The target is the chemotaxis protein CheW from Clostridiaceae.

Target sequence: MSTAGIDDRKVVVFKIGNEEYATNIGQVERILEFQKITKIPDAPDYLKGVTNCLGRIVPVIDLKKRFGLSDTNVSEGSKIIIAKQDQGDIGLIVDTVSEVIDISDEMMTPPPEIIVGIVKKYIKGLINMDTRIIINLNLGRILSFGEREAIEEMIN

Starting nanobody, numbered sequentially along the chain: EVQLQASGGGLVQPGGSLRLSCAASGITFSDYYVSWYRQAPGKQREVVATINNPGKTRYQDSVEGRFTISRDMAKNTVYLQMNSLKPEDTAVYFCNALHAELLSVEYWGQGTQVTVSS

Every structure and effect on binding described here is a computed prediction, not a measurement.

## Variant 1: position 33

Q: What does aspartate in place of the binder's Tyr33 do to binding?

A: It greatly weakens predicted binding, so the starting design remains the parent sequence. Tyr33, in CDR1, rests against the target's Val100, while the variant has no reliable pose. A short, charged side chain is probably a poor partner for that hydrophobic valine.

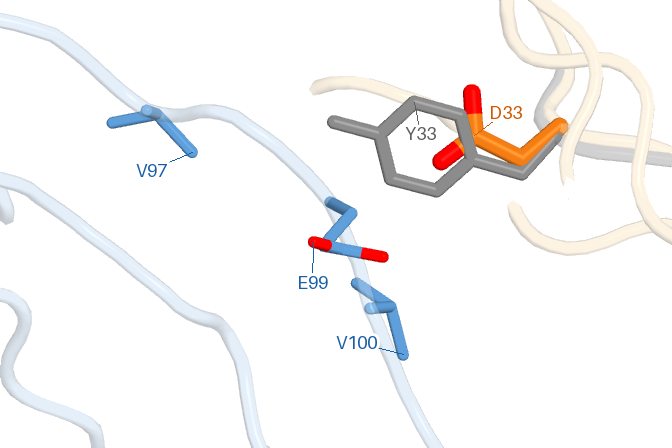
Aspartate (orange) in place of Tyr33 (gray), overlaid on the parent's pose, with target Val97, Glu99 and Val100 in blue. Dashes in these pictures mark polar contacts in a single prediction; the discussion ignores those that don't recur across predictions.

## Variant 2: position 58

Q: I'm curious: does isoleucine in place of the binder's Arg58 hold the target more firmly than the parent sequence does?

A: No, less firmly in the prediction, and it is dropped. Arg58, in CDR2, forms a salt bridge with the target's Glu99, though it also lies near the positive target residue Arg132. The variant cannot be placed with confidence, suggesting that arginine's contacts outweigh any repulsion.

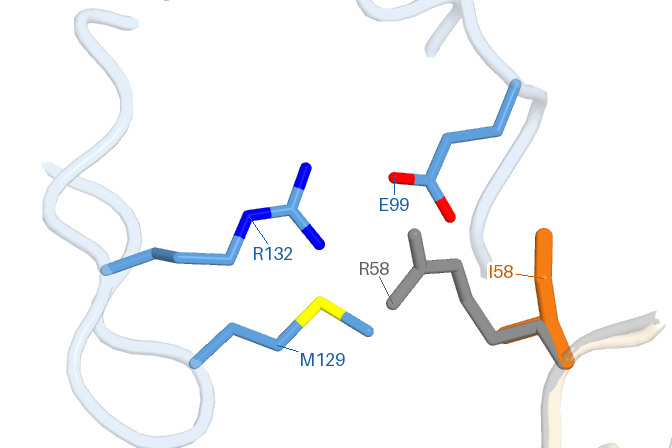
Isoleucine in place of Arg58, overlaid on the parent's pose, with target Glu99, Met129 and Arg132.

## Variant 3: positions 52 and 53

Q: Gain, loss or no change from tyrosine in place of Asn52 and serine in place of Asn53, both in the binder's CDR2?

A: A predicted gain, and both join the parent sequence. Asn52 only grazes the target's Ser98, whereas Tyr52 lies against target Glu99 and hydrogen-bonds to the backbone of target Val100. Neither residue at position 53 makes a lasting contact. Tyrosine's longer reach is a plausible explanation, but the pair shares the credit.

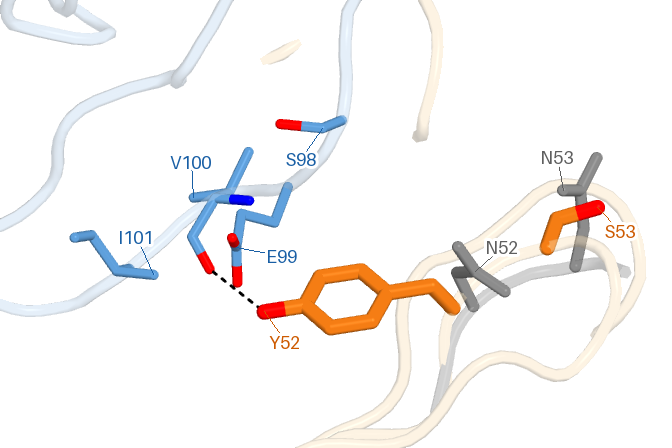
Tyrosine and serine in place of Asn52 and Asn53, with target Ser98, Glu99, Val100 and Ile101.

## Variant 4: position 58

Q: Does histidine in place of Arg58 make this nanobody a weaker binder?

A: Yes, it is predicted to be much weaker, so arginine stays. In the new parent sequence, Arg58 forms salt bridges with the target's Glu99 and Asp130. Histidine yields no dependable pose. Being shorter and mostly neutral, it probably cannot engage those acidic side chains as arginine does.

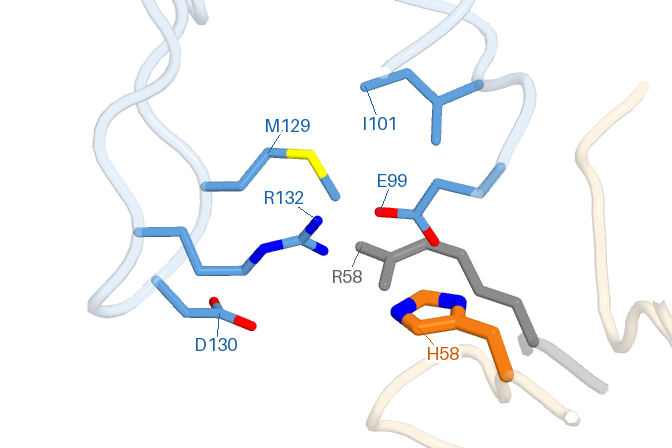
Histidine in place of Arg58, with target Glu99, Ile101, Met129, Asp130 and Arg132.

## Variant 5: positions 52 and 98

Q: Tell me plainly: do phenylalanine in place of Tyr52 and arginine in place of Leu98 help or harm the binder?

A: They harm predicted binding badly, and neither is kept. Phenylalanine lacks the hydroxyl that tyrosine can offer the backbone of target Val100. Arginine brings a charge to the spot where Leu98, in CDR3, touches that same valine. The variant's pose is uncertain, and either substitution could be responsible.

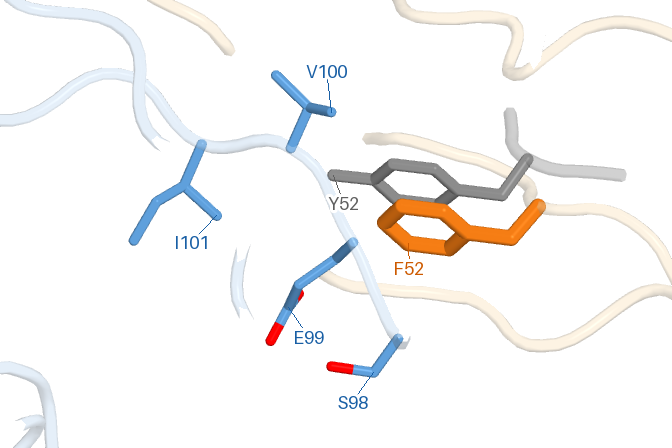
Phenylalanine in place of Tyr52, with target Ser98, Glu99, Val100 and Ile101.

## Variant 6: position 103

Q: What does histidine in place of the binder's Leu103 do to binding?

A: It sharply weakens modelled binding and is discarded. Leu103, in CDR3, nestles among the target's Val12, Ile25, Val28, Ile31 and Val100. With histidine, no convincing complex emerges. Those hydrophobic side chains offer no hydrogen bonds, so burying a polar ring among them is probably costly.

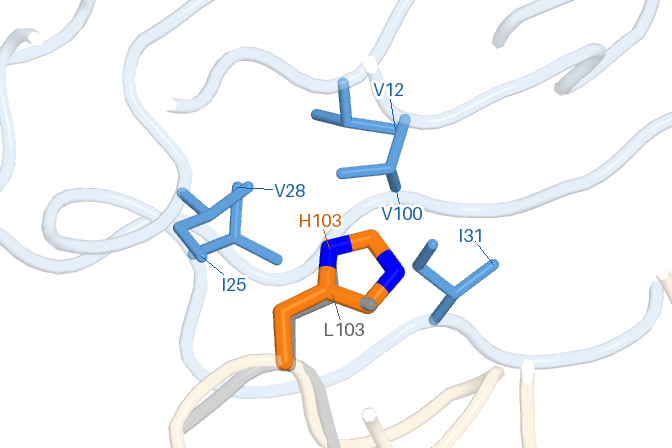
Histidine in place of Leu103, overlaid on the parent's pose, with target Val12, Ile25, Val28, Ile31 and Val100.

## Variant 7: position 52

Q: I'd appreciate your insight: is the target bound more firmly with methionine in place of the binder's Tyr52?

A: No, the computed hold is less firm, and tyrosine stays. Methionine still leans on the target's Glu99 but loses the hydrogen bond to the backbone of target Val100. Contact alone seems insufficient here, with tyrosine's hydroxyl, and perhaps its rigid ring, adding something useful.

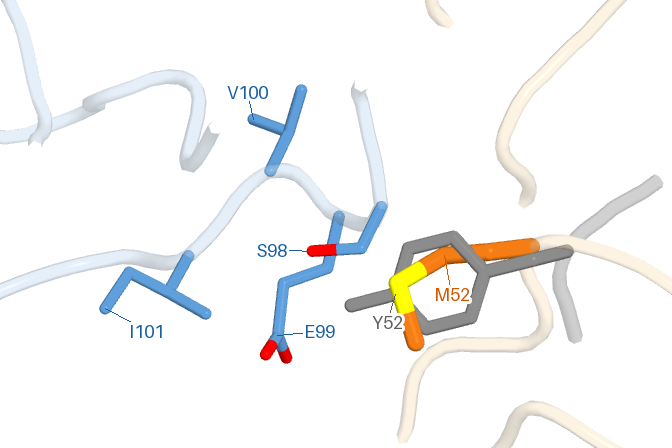
Methionine in place of Tyr52, with target Ser98, Glu99, Val100 and Ile101.

## Variant 8: position 55

Q: Gain, loss or no change from aspartate in place of the binder's Gly55?

A: A gain in predicted binding, so Asp55 enters the parent sequence. Neither glycine nor aspartate at this CDR2 position touches the target consistently, so the contacts do not explain the result. Replacing a flexible glycine might steady the loop, but that is conjecture.

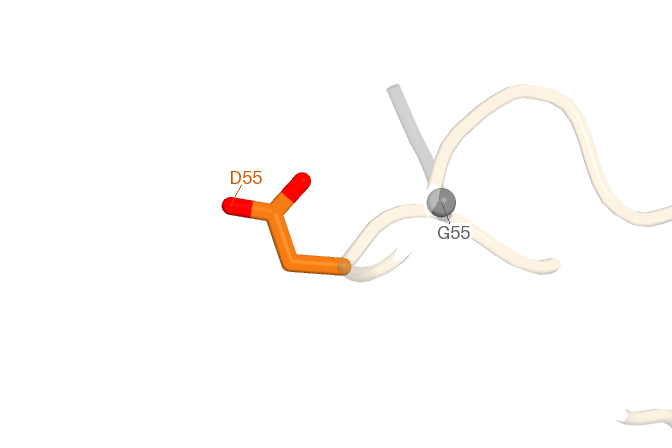
Aspartate in place of Gly55, with the earlier binder overlaid on the new pose and no target residue near enough to draw.

## Variant 9: position 98

Q: Does isoleucine in place of Leu98 make the nanobody a weaker binder?

A: Yes, weaker as modelled, and leucine is retained. Leu98 sits against the target's Val100, while Ile98 meets the target's Lys10 instead. Isoleucine branches closer to the backbone, which may steer it away from the better hydrophobic partner.

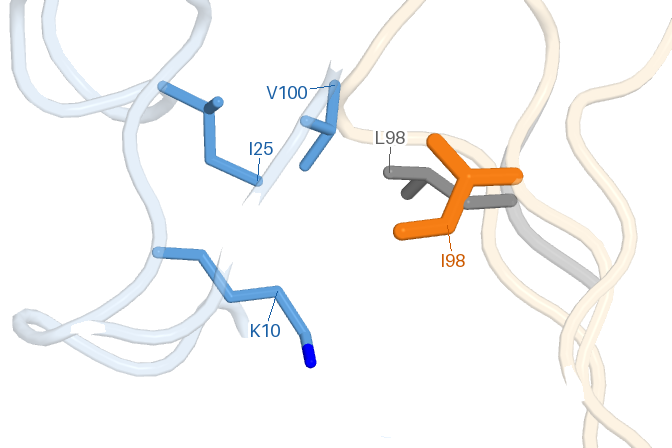
Isoleucine in place of Leu98, with target Lys10, Ile25 and Val100.

## Variant 10: positions 33 and 102

Q: Plainly put, do arginine in place of Tyr33 and isoleucine in place of Leu102 help or harm the binder?

A: They do severe harm to expected binding, and both are dropped. In the parent sequence, Tyr33 covers the target's Val100, and Leu102 in CDR3 lies along the target's Arg30. The variant lacks a trustworthy pose. A charge beside the valine may be unwelcome, but its effect cannot be separated from the reshaping at position 102.

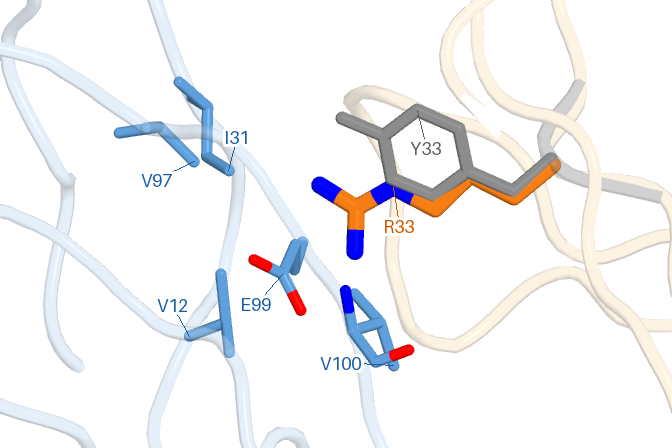
Arginine in place of Tyr33, overlaid on the parent's pose, with target Val12, Ile31, Val97, Glu99 and Val100.

## Variant 11: position 33

Q: What happens to binding with tryptophan in place of the binder's Tyr33?

A: Predicted binding falls steeply, so Tyr33 remains. Tryptophan keeps the contact with target Val100 and adds target Val97, while the binder's Trp108 picks up target Thr3. However, binder Val47 parts from target Asp102, binder Tyr52 no longer presses on target Val100, and binder Lys56 loses its salt bridge to target Glu99. The larger ring seems to fit only by shifting the rest of the interface.

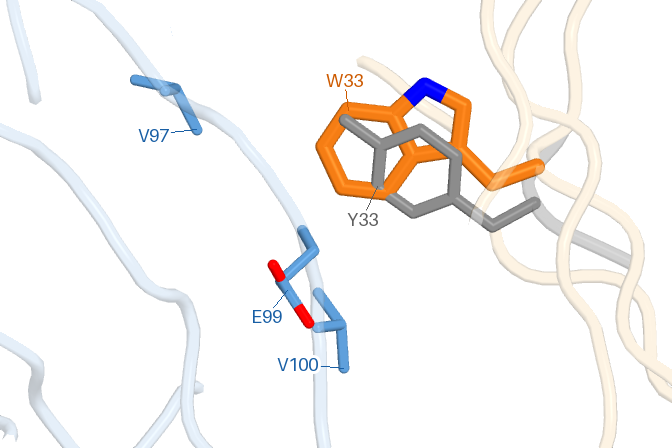
Tryptophan in place of Tyr33, with target Val97, Glu99 and Val100.

## Variant 12: position 103

Q: I wonder, does isoleucine in place of the binder's Leu103 give a firmer grip than the parent sequence has?

A: No, the predicted grip is far looser, and the substitution is set aside. Leu103 fits against the target's Val12, Ile25, Val28 and Ile31, whereas isoleucine leaves the binder's placement in doubt. The two are alike in size and hydrophobicity, so this patch appears sensitive to shape.

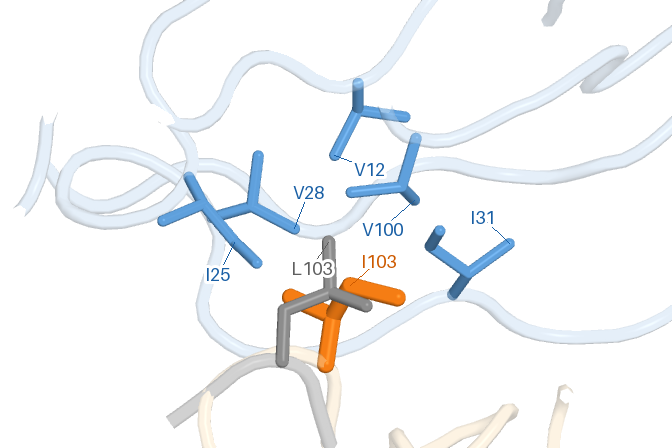
Isoleucine in place of Leu103, with target Val12, Ile25, Val28, Ile31 and Val100.

## Variant 13: positions 56 and 103

Q: Gain, loss or no change from glutamine in place of Lys56 and glycine in place of Leu103 in the binder?

A: A large computed loss, and neither is carried forward. Glutamine removes the charge that Lys56, in CDR2, pairs with the target's Glu99. Glycine leaves no side chain to fill the hydrophobic patch that Leu103 occupies. No reliable pose results, and the two effects cannot be told apart.

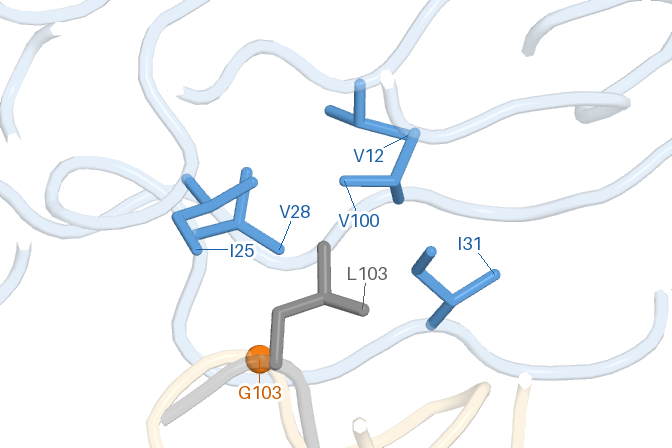
Glycine in place of Leu103, overlaid on the parent's pose, with target Val12, Ile25, Val28, Ile31 and Val100.

## Variant 14: position 58

Q: Does serine in place of the binder's Arg58 weaken binding?

A: Yes, greatly in the prediction, so the parent sequence stands. Here Arg58 rests on the target's Met129, still near target Arg132, while the serine variant finds no clear position. Serine is probably too short to reach this surface, and it lacks the charge behind arginine's salt bridges in earlier designs.

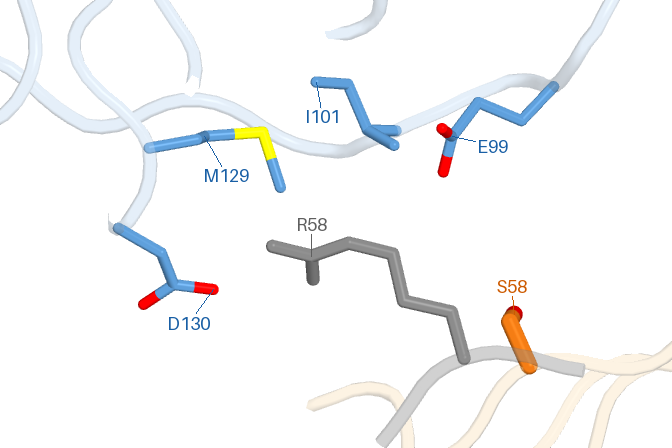
Serine in place of Arg58, with target Glu99, Ile101, Met129 and Asp130.

## Variant 15: positions 96 and 102

Q: Tell me directly: do arginine in place of Asn96 and aspartate in place of Leu102, both in CDR3, help or harm the binder?

A: They harm modelled binding heavily and are discarded. Asn96 just brushes the target's Lys10, which could repel an arginine. Aspartate might in principle pair with the target's Arg30, but it gives up leucine's nonpolar contact there. The pose is too uncertain to show which substitution matters more.

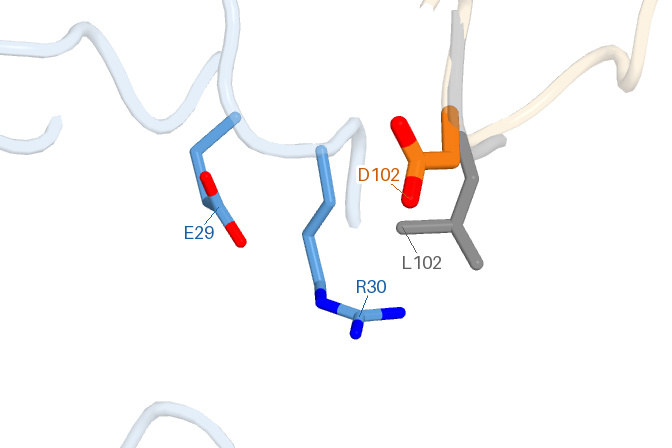
Aspartate in place of Leu102, overlaid on the parent's pose, with target Glu29 and Arg30.

## Variant 16: position 33

Q: What does serine in place of the binder's Tyr33 do to binding?

A: It makes expected binding much weaker, and tyrosine is kept. Serine loses the contact with target Val100 and finds no steady replacement. Binder Tyr52 also stops packing against that valine, and the salt bridge from binder Lys56 to target Glu99 disappears. Tryptophan causes these CDR2 losses too, suggesting that tyrosine's size helps seat the neighbouring loop.

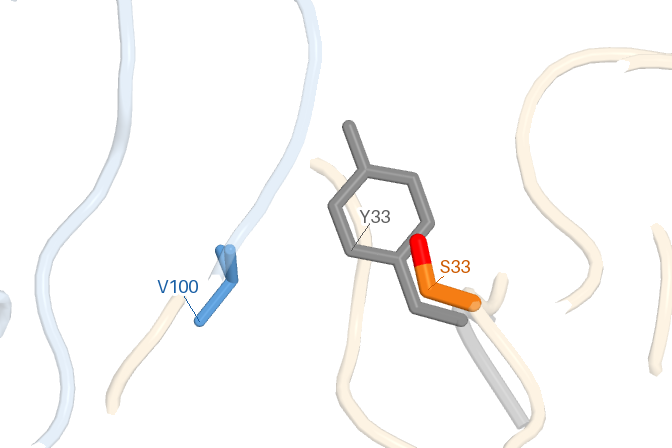
Serine in place of Tyr33, with target Val100.

## Variant 17: position 103

Q: I'm curious: does phenylalanine in place of the binder's Leu103 leave the target more firmly bound?

A: Yes, more firmly in the prediction, and it joins the parent sequence. Phe103 keeps leucine's contacts with the target's Val12, Ile25, Val28 and Ile31. It also reaches target Val100, which leucine misses in the preceding parent's pose. The broad, nonpolar ring probably fills the patch more completely.

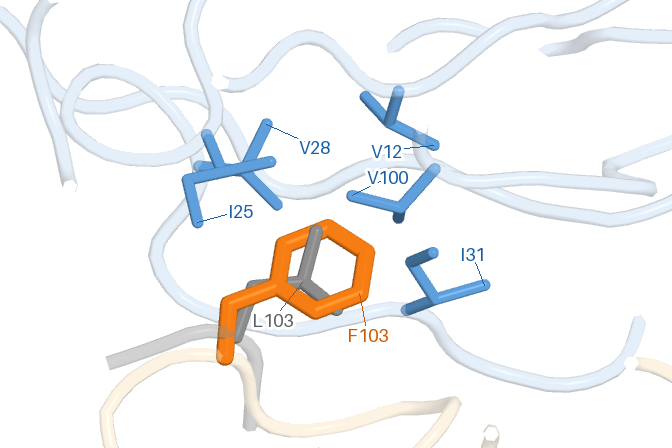
Phenylalanine in place of Leu103, with target Val12, Ile25, Val28, Ile31 and Val100.

## What CheW wants from a binder

The best design overall carries Tyr52, Ser53, Asp55 and Phe103. It has a confidently modelled interface and is predicted to bind far better than the starting nanobody.

Final sequence: EVQLQASGGGLVQPGGSLRLSCAASGITFSDYYVSWYRQAPGKQREVVATIYSPDKTRYQDSVEGRFTISRDMAKNTVYLQMNSLKPEDTAVYFCNALHAELFSVEYWGQGTQVTVSS

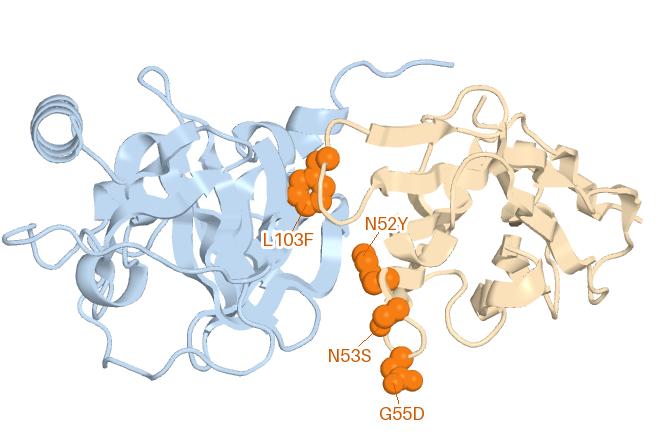
The final complex, with the target in pale blue, the binder in pale orange and side chains that differ from the start as orange spheres.

The predictions favor well-fitted hydrophobic contact around the target's Val100 and its neighbours Val12, Ile25, Val28 and Ile31. On the binder, that means phenylalanine at 103, leucine at 98 and tyrosine at 33. In CDR2, they favor tyrosine at 52, which hydrogen-bonds to the target's backbone, and arginine at 58, which finally touches target Met129 and pairs with target Asp130. Asp55 helps predicted binding without a steady contact, while Ser53 is never tested alone.

Other binder contacts look worth preserving, though no variant isolates them. Lys56 and Glu106 form salt bridges with target Glu99 and Lys10, respectively. Tyr37 hydrogen-bonds to target Lys10 and Asp102, and Val47 rests on that aspartate. Glu101 pairs backbone to backbone with target Ile31, and Leu102 lies along target Arg30.

The predictions disfavor small, charged or oversized side chains at binder position 33, methionine at 52, and isoleucine, histidine or serine at 58. They also argue against a polar ring at 103 and isoleucine at either 98 or 103, where the target appears to need a matching shape as well as a hydrophobic surface.